Shaping a nanobody against thioredoxin

A tryptophan sits just before the Cys-Gly-Pro-Cys motif of Paenibacillus thioredoxin, offering a broad ring for a binder to lean on. This thioredoxin is our target, and the binder is a 120-residue nanobody. All structures and outcomes here are computed predictions, untested by experiment.

Target sequence: MTICHSTDTTFKADLKHEGLTLVNFWAPWCGPCRSFAPILERFDQEYSNVVRVLKINADEQPNTVAHYGILSLPTTILFKNGEPIDKILGAVHIDKLKQCIPDKNN

Starting design: EVQLVESGGGLVQPGGSLRLSCTTSTSILTINRAGWYRQAPGKQRELVASIRSDDTTNYADSMKGRFTISRDNARNTVFLEMNNLTTEDTAVYYCNAFLRYSENGLAAYWGQGTQVTVSS

Here is the predicted structure of the unmutated complex.
């Protein structure tokens, strides 16, 4: 247990106000999301000291989905200091996640 | 291009019933999940009911027993039957659906909404 599941009511508080938060929008019935989950878990294990990882069930949290204009699943958004700075669509290889992180010898 | 069109909303008295329809422009068999959401004035949008391709259904606690989601594959339609309506059910009701368009992702589609008004 390491990845926090955020909600419409807790999302703002769950974002790091200073630093990096990676937010994954998913749903339990979404096949590509299930394929991506272990990749996200591995990323979290390797990067948790640099980036907070959150998951949001898009089926149950429609207001955050609407606010950030989520049009497909899975969608992953990188936040810096509470503001979105990058977006990744679909299930991707872990290298794509790592490439988004500026602290790792960028 | 996938389109969702809601119908069946309107004005109804407390205790009454309505059946909402959501017709898709593509085969309903390609839909992984369809759902109904609602948004009352000044409130956040909330899930009402959903149905998966395997007919697994889910309902918000407050709708349980009063609302039924179903689908008709031949007509490419998802239904929401609403019974014992109260003024608290007044809202715009939205249909949404998720379809696989690649092995790496699903796309979300939303209808424009249909108004349901429960009043004397």
């Amino acid at each position: 247990m390491t990845i926090c599941h955020s909600t419409d009511t807790t999302f703002k508080a769950d974002l790091k106000h200073e630093g990096l938060t990676l937010v994954n929008f998913w749903a339990p019935w979404c096949g590509p999301c299930r394929s991506f989950a272990p990749i996200l878990e591995r990323f979290d294990q390797e990067y948790s000291n640099v980036v907070r990882v959150l998951k949001i069930n898009a089926d149950e949290q429609p207001n955050t989905v609407a606010h950030y204009g989520i049009l497909s699943l899975p969608t992953t958004i990188l936040f810096k200091n509470g503001e979105p700075i990058d977006k990744i669509l679909g299930a991707v290889h872990i290298d794509k996640l790592k490439q988004c992180i500026p602290d790792k010898n960028n | 291009e996938v389109q969702l069109v809601e119908s069946g909303g309107g004005l109804v008295q407390p205790g009454g019933s309505l059946r909402l329809s959501c017709t898709t422009s593509t085969s309903i068999l390609t839909i992984n999940r369809a759902g109904w959401y609602r948004q009352a004035p000044g409130k956040q949008r909330e899930l009402v009911a959903s149905i998966r391709s395997d007919d697994t259904t889910n309902y918000a606690d407050s709708m349980k027993g009063r609302f039924t989601i179903s689908r008709d594959n031949a007509r490419n339609t998802v239904f929401l039957e609403m019974n014992n309506l109260t003024t608290e059910d007044t809202a715009v009701y939205y249909c949404n659906a998720f379809l696989r368009y690649s092995e790496n992702g699903l796309a979300a589609y939303w209808g424009q909404g249909t108004q349901v008004t429960v009043s004397s």

Numbering runs sequentially along each chain, not by an antibody scheme. At the start, the binder's Arg33, Arg52, Phe98 and Leu106 surround that tryptophan, target Trp29. The third binding loop, CDR3, makes backbone hydrogen bonds with target Leu71, Leu73 and Ala91, while framework residues Tyr37, Gln44 and Arg45 meet target Asp59, Pro62 and Asn63. Each step makes substitutions in the incumbent, the best binder so far.

1. In CDR3, Phe98 rests against target Trp29 and Leu73, Tyr101 grazes target Ser72, and Ala107 grazes target Leu71 and Ser72. What does Phe98Ile + Tyr101Lys + Ala107Pro do to predicted affinity? It lowers it sharply, and the incumbent stays. No reliable binding pose emerges. The lost ring or a backbone constrained by proline could be responsible, but the three effects cannot be separated.

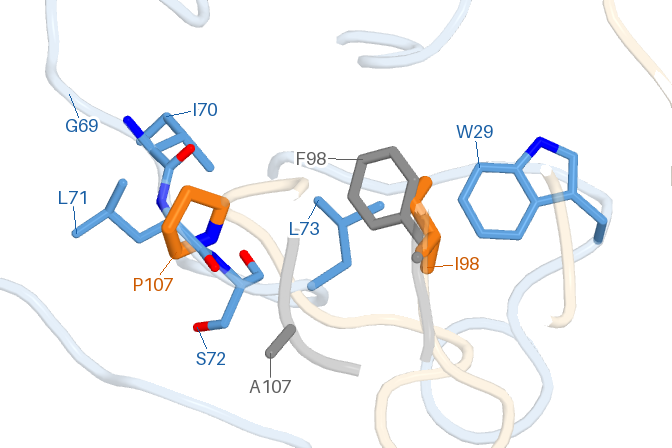
Phe98Ile and Ala107Pro overlaid on the earlier pose near target Trp29, Leu71 and Leu73, with old side chains gray, new ones orange and target residues blue. These views use one predicted model apiece and draw its polar contacts as dashes; the text counts only contacts that most of the models share.

2. Gly105 in CDR3 only brushes target Pro32, Leu73 and Pro74. Is Gly105Leu an upgrade over the incumbent? Yes, it is a predicted upgrade, and it is carried forward. Leucine lies against target Ser72, Leu89 and Gly90, although binder Tyr37 loses its hydrogen bonds to target Asp59 and its contact with target Pro62. Covering surface that glycine leaves open probably outweighs those losses.

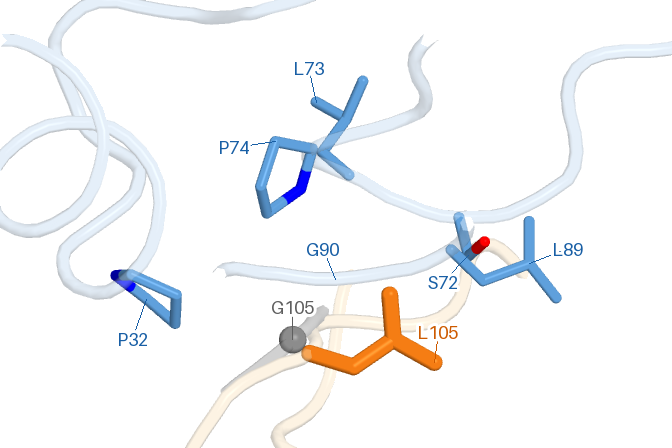
Gly105Leu beside target Ser72, Leu89 and Gly90.

3. Binder Leu105 now touches target Ser72, Leu89 and Gly90. Does binding go down after Leu105Tyr? Yes, predicted binding falls, so leucine stays. Tyrosine keeps the other two contacts but loses target Leu89, suggesting that a branched aliphatic side chain fits here better than a flat ring with a polar tip.

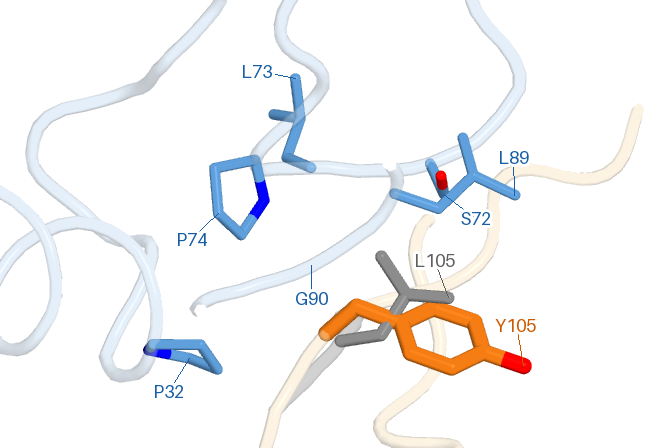
Leu105Tyr beside target Ser72, Leu89 and Gly90.

4. In CDR3, Asn104 and Ala108 touch target Ala91 and Leu71 respectively, each with a backbone hydrogen bond, while Ala107 skims target Leu71 and Ser72. Gain, loss or no change from Asn104Glu + Ala107Gly + Ala108Pro? A large predicted loss, and the set is dropped. The binder cannot be placed with confidence. Proline has no backbone NH to donate and glycine adds flexibility, so the loop's pairing with the target may suffer.

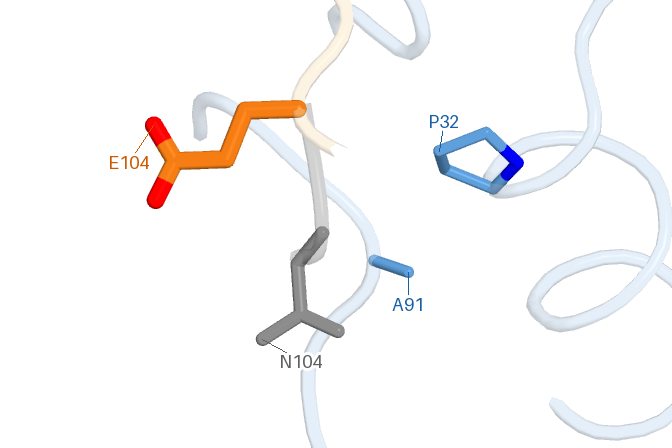
Asn104Glu overlaid on the earlier pose near target Pro32 and Ala91.

5. The ring of binder Phe98 lies against target Trp29 and Leu73. Could Phe98Leu boost binding? No, it is predicted to reduce binding greatly, and phenylalanine stays. No dependable pose is found. Leucine is also hydrophobic, so this incumbent seems to need the ring's size or shape.

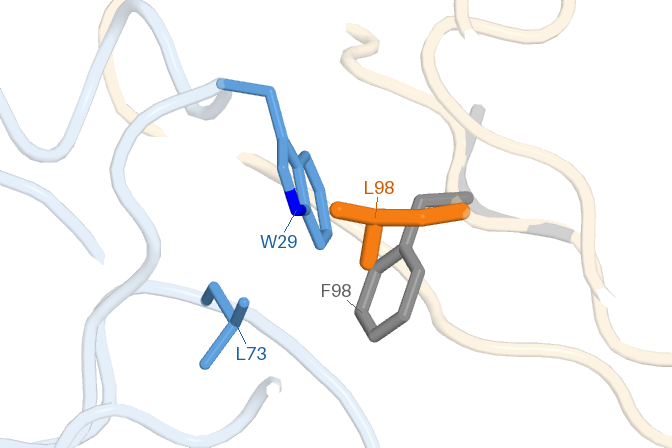
Phe98Leu overlaid on the earlier pose near target Trp29 and Leu73.

6. Leu106 in CDR3 nestles against target Trp29, Cys30 and Pro32, and its backbone bonds to that of target Leu73. Is Leu106Phe positive, negative or null for affinity? Strongly negative, by prediction, so the incumbent holds. The pose becomes uncertain, leaving no contacts to interpret. Perhaps the loop as it stands cannot accommodate the larger ring.

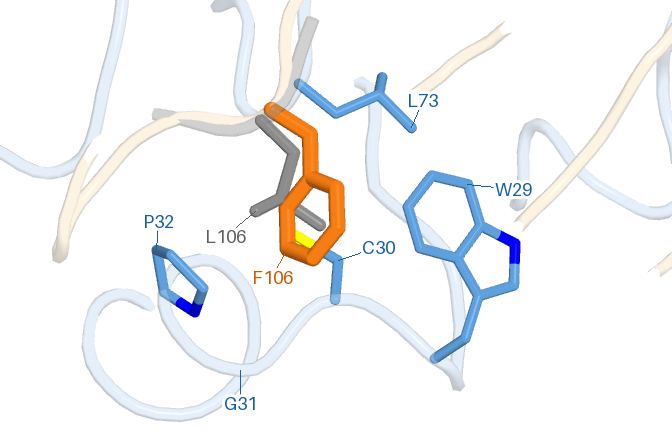
Leu106Phe beside target Trp29, Cys30, Pro32 and Leu73.

7. Arg33 in CDR1 leans on target Trp29 and forms a salt bridge with target Asp59. What does Arg33Phe do to affinity? It lowers predicted affinity steeply, and arginine is retained. Phenylalanine finds no lasting contact with the target. Arginine probably suits this spot because it can both lie against a ring and pair with a carboxylate.

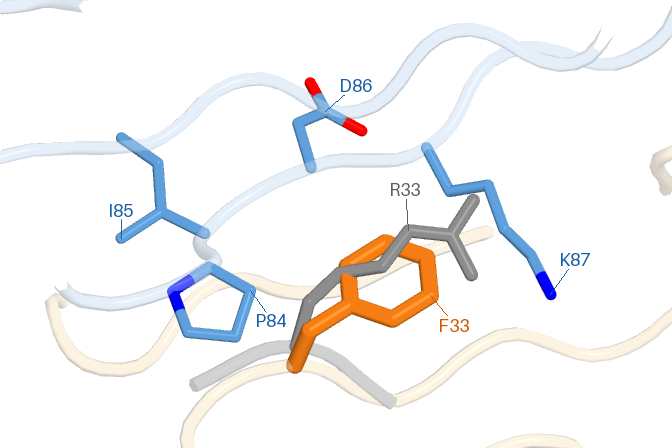
Arg33Phe, with the old binder overlaid on the new pose, near target Pro84, Ile85, Asp86 and Lys87.

8. Binder Ala108 touches target Leu71 and shares a backbone hydrogen bond with it. Is Ala108Pro alone an upgrade? No, it is a large predicted downgrade and is discarded. There is no trustworthy pose, plausibly because proline removes the backbone NH available for pairing. This substitution could be enough to account for step 4.

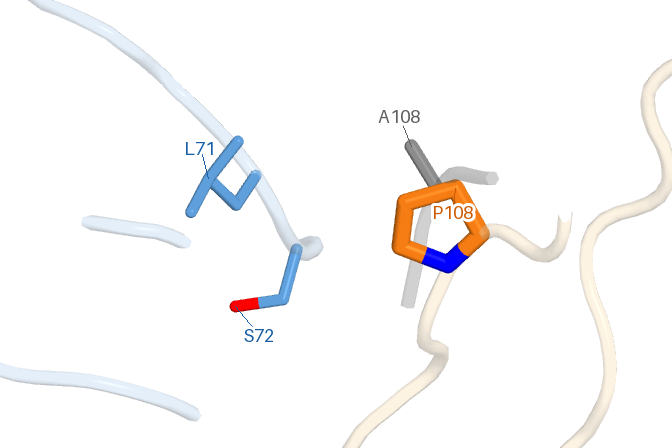
Ala108Pro beside target Leu71 and Ser72.

9. In the incumbent, CDR3's Arg100 only grazes target Pro32, while Leu106 covers target Trp29, Cys30 and Pro32 and bonds to target Leu73. Does binding go down after Arg100Leu + Leu106Phe? Yes, predicted binding drops a long way, and neither is kept. Leu100 has no stable target contact, Phe106 reproduces leucine's contacts, and binder Tyr37 regains target Pro62. These contacts do not explain the drop.

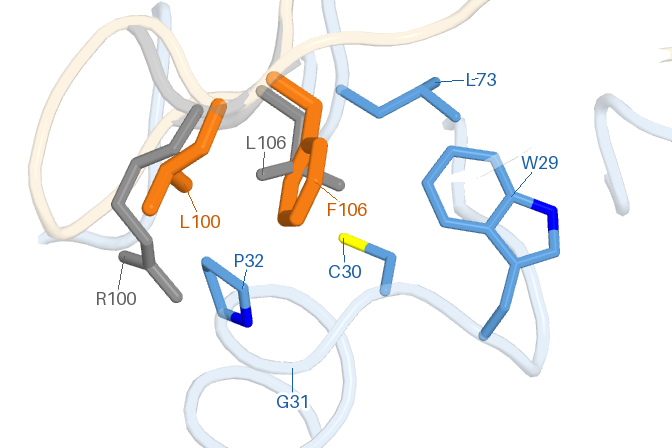
Arg100Leu + Leu106Phe near target Trp29, Cys30 and Pro32.

10. Binder Phe98 meets target Trp29 and Leu73, and binder Ala108 pairs with target Leu71. Gain, loss or no change from Phe98Pro + Ala108Thr? A heavy predicted loss, leaving the incumbent in place. No convincing pose forms. Proline removes the ring and may distort the base of CDR3, though threonine's share is unknown.

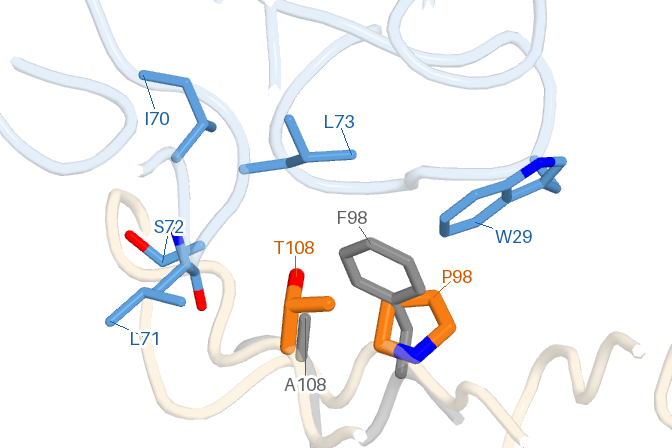
Phe98Pro + Ala108Thr overlaid on the earlier pose near target Trp29, Leu71 and Leu73.

11. Phe98Gly removes the binder side chain that touches target Trp29 and Leu73. Could it boost binding? No, binding is expected to weaken greatly, and the substitution is rejected. The binder again lacks a reliable placement. Glycine probably leaves a gap beside the tryptophan and may loosen the loop.

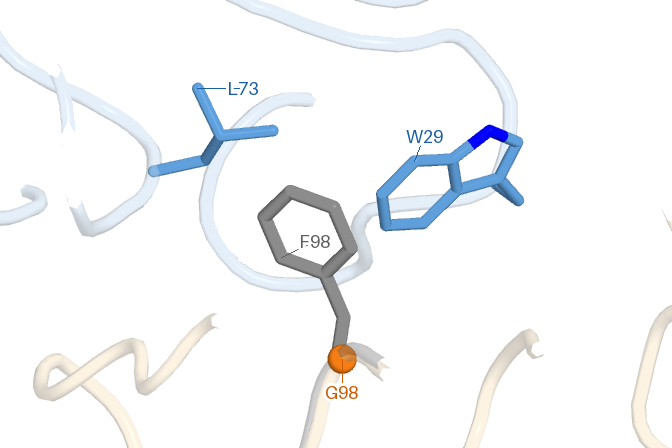
Phe98Gly overlaid on the earlier pose near target Trp29 and Leu73.

12. In CDR3, Leu99 has no regular target contact, Leu106 meets target Trp29, Cys30, Pro32 and Leu73, and Ala108 pairs with target Leu71. Is Leu99Ile + Leu106Phe + Ala108Leu positive, negative or null for affinity? Positive, by prediction, and all three enter the incumbent. Ile99 remains out of contact, while Phe106 and Leu108 keep their predecessors' partners. Binder Arg33 now presses against target Asp59, and binder Tyr37 recovers target Pro62 and its bond to the Asp59 backbone. Meanwhile, binder Asn104 loses its bond to target Ala91, and binder Leu105 leaves target Gly90. No single substitution earns the credit, but given steps 6 and 9, Phe106 appears to depend on its neighbours.

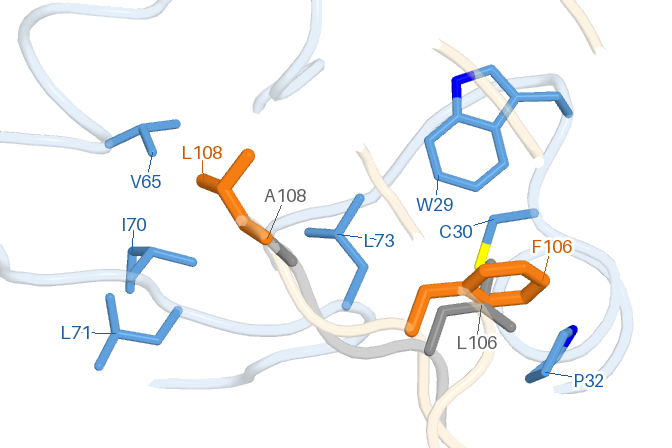
Leu106Phe and Ala108Leu near target Trp29, Pro32, Leu71 and Leu73.

13. Binder Phe98 still rests on target Trp29 and Leu73. What does Phe98Ala do to affinity? It raises predicted affinity and is carried forward. Alanine still touches target Trp29, binder Leu108 now reaches target Trp29 and Leu73, and binder Asn104 recovers its backbone bond to target Ala91. Leu108 seems to take over the ring's job. Every earlier replacement of Phe98 had only alanine or threonine at 108, probably too short to fill in.

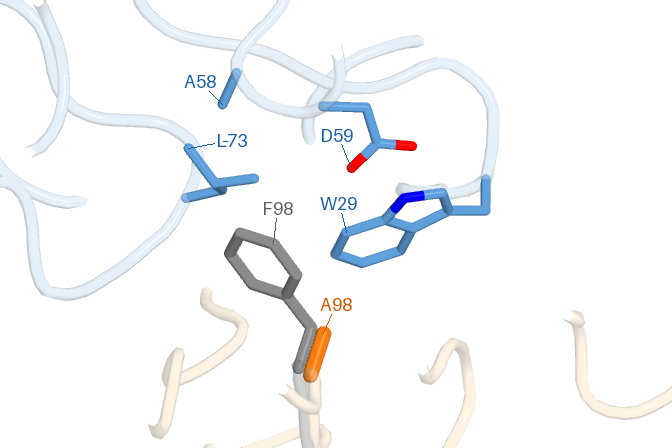
Phe98Ala beside target Trp29, Asp59 and Leu73.

14. Ala34 in CDR1 makes no persistent contact with the target. Is Ala34Val an upgrade? No, it is a predicted downgrade, so alanine stays. Valine makes no such contact either, and the interface offers no explanation. The extra bulk might disturb the nanobody's own packing next to Arg33.

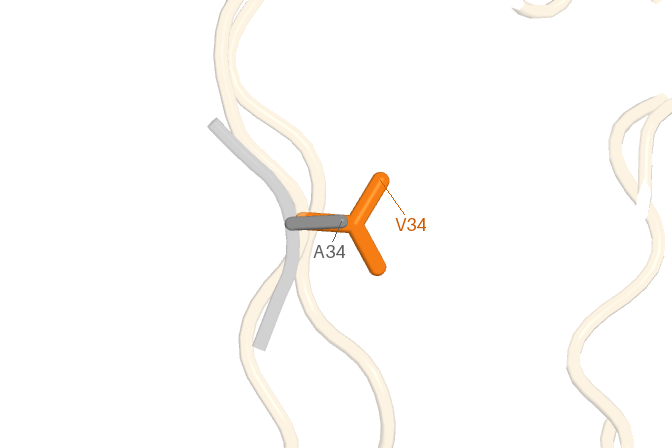
Ala34Val, with no target residue close enough to be drawn.

15. Arg52 in CDR2 touches target Trp29, as do binder Phe106 and Leu108, which also reach target Cys30 and Pro32, and Leu71 and Leu73, respectively. Does binding go down after Arg52Leu + Phe106Leu + Leu108Ala? Yes, modelled binding falls sharply, and the incumbent stands. Leu52 and Leu106 preserve the old contacts, but Ala108 retains only target Leu71. Binder Arg33 and Tyr37 also lose some contact with target Asp59. Having alanine at both 98 and 108 likely leaves a hollow, although the other substitutions may contribute.

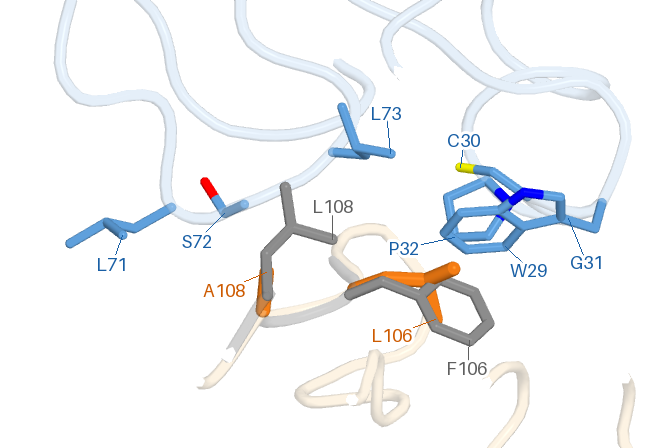
Phe106Leu and Leu108Ala near target Trp29, Pro32, Leu71 and Leu73.

16. Binder Arg52 lies against target Trp29. Gain, loss or no change from Arg52His? A predicted loss, so arginine remains. Histidine still touches the tryptophan, but binder Leu108 trades target Trp29 for target Ser72. The longer arginine may better support the arrangement around the ring.

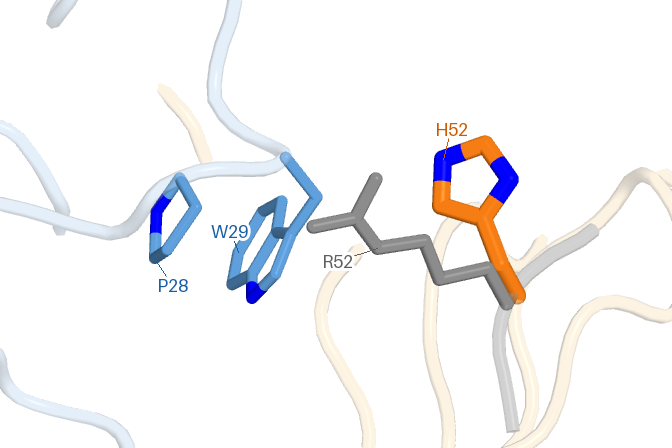
Arg52His beside target Pro28 and Trp29.

17. In CDR3, Arg100 skims target Pro32, Asn104 bonds to the backbone of target Ala91, and Phe106 covers target Trp29, Cys30 and Pro32. Could Arg100Tyr + Asn104Ile + Phe106Gln boost binding? No, it is expected to reduce binding and is set aside. Tyr100 finds no lasting partner, while Ile104 keeps the backbone bond and adds packing against target Ala91. Gln106 loses target Cys30, and binder Arg33 sits less closely against target Asp59. Polar glutamine may suit this nonpolar patch poorly, but its effect is not isolated.

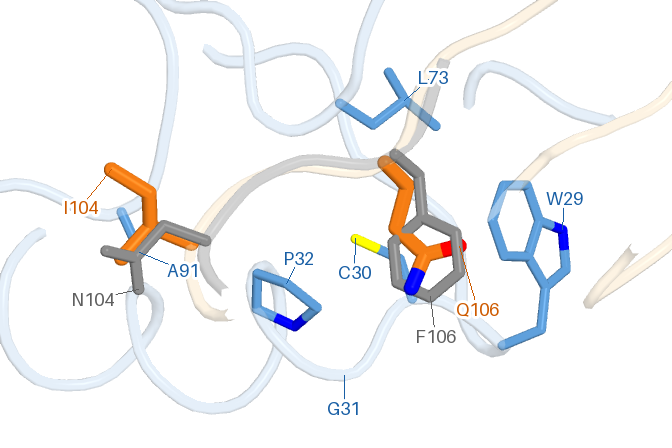
Asn104Ile and Phe106Gln near target Trp29, Cys30, Pro32 and Ala91.

18. Binder Leu108 fits against target Trp29, Leu71 and Leu73, with a backbone bond to Leu71. Is Leu108Phe positive, negative or null for affinity? Strongly negative in the prediction, so leucine stays. Phenylalanine keeps all those contacts and adds target Ala58, so the contacts alone do not explain the result. The ring may overfill the space.

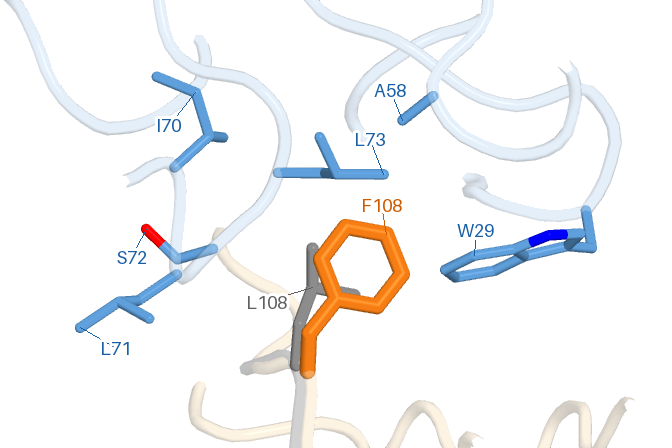
Leu108Phe beside target Trp29, Ala58, Leu71 and Leu73.

19. Neither Asn32 in CDR1 nor Tyr101 in CDR3 holds a steady target contact in the incumbent. What does Asn32Lys + Tyr101Glu do to affinity? It raises predicted affinity, and both are kept. Lys32 settles against target Trp29, while Glu101 stays out of contact. Lysine's long chain and positive charge both suit an aromatic ring, which is a plausible reason, though an indirect effect of Glu101 cannot be excluded.

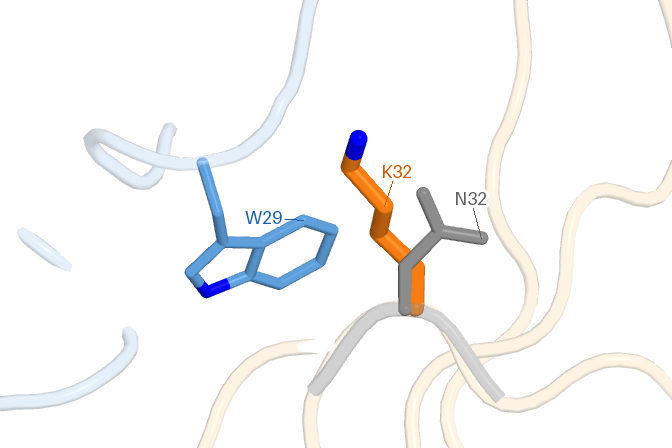
Asn32Lys beside target Trp29.

The best design overall is the incumbent after step 19, carrying Asn32Lys + Phe98Ala + Leu99Ile + Tyr101Glu + Gly105Leu + Leu106Phe + Ala108Leu. It is predicted to bind far better than the starting design, and its interface is modelled with confidence.

Final design: EVQLVESGGGLVQPGGSLRLSCTTSTSILTIKRAGWYRQAPGKQRELVASIRSDDTTNYADSMKGRFTISRDNARNTVFLEMNNLTTEDTAVYYCNAAIRESENLFALYWGQGTQVTVSS

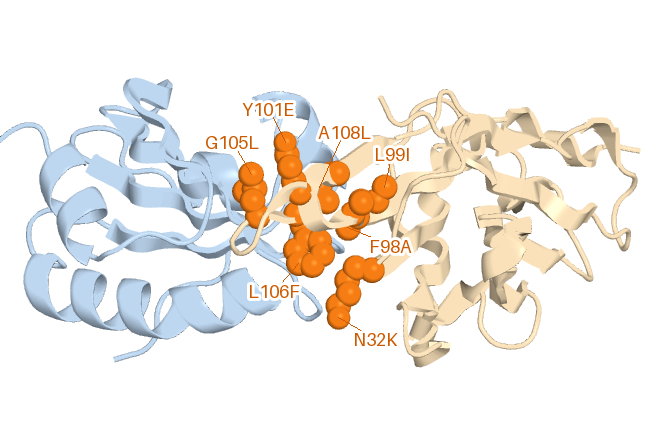
The whole final complex, with the target pale blue, the binder pale orange and the side chains that differ from the start as orange spheres.

The predictions favor a binder that encloses target Trp29. Long, positively charged side chains at binder positions 32, 33 and 52 lie against its ring, with Arg33 also pairing with target Asp59. A hydrophobic residue at 106 covers target Trp29, Cys30 and Pro32, though phenylalanine there is favored only in designs that also carry Ile99 and Leu108. Positions 98 and 108 are best chosen together, so that one fills the space by target Trp29 and Leu73: Phe98 does so alongside Ala108, but the preferred design uses Leu108 alongside Ala98.

Around that centre, the predictions favor leucine at 105, reaching target Leu89, and backbone hydrogen bonds from binder positions 104, 106 and 108 to target Ala91, Leu73 and Leu71. Framework Tyr37, Gln44 and Arg45, never varied here, complete the interface at target Asp59, Pro62 and Asn63. The predictions argue against proline or phenylalanine at 108, small residues at both 98 and 108, tyrosine at 105, phenylalanine at 33, valine at 34 and histidine at 52.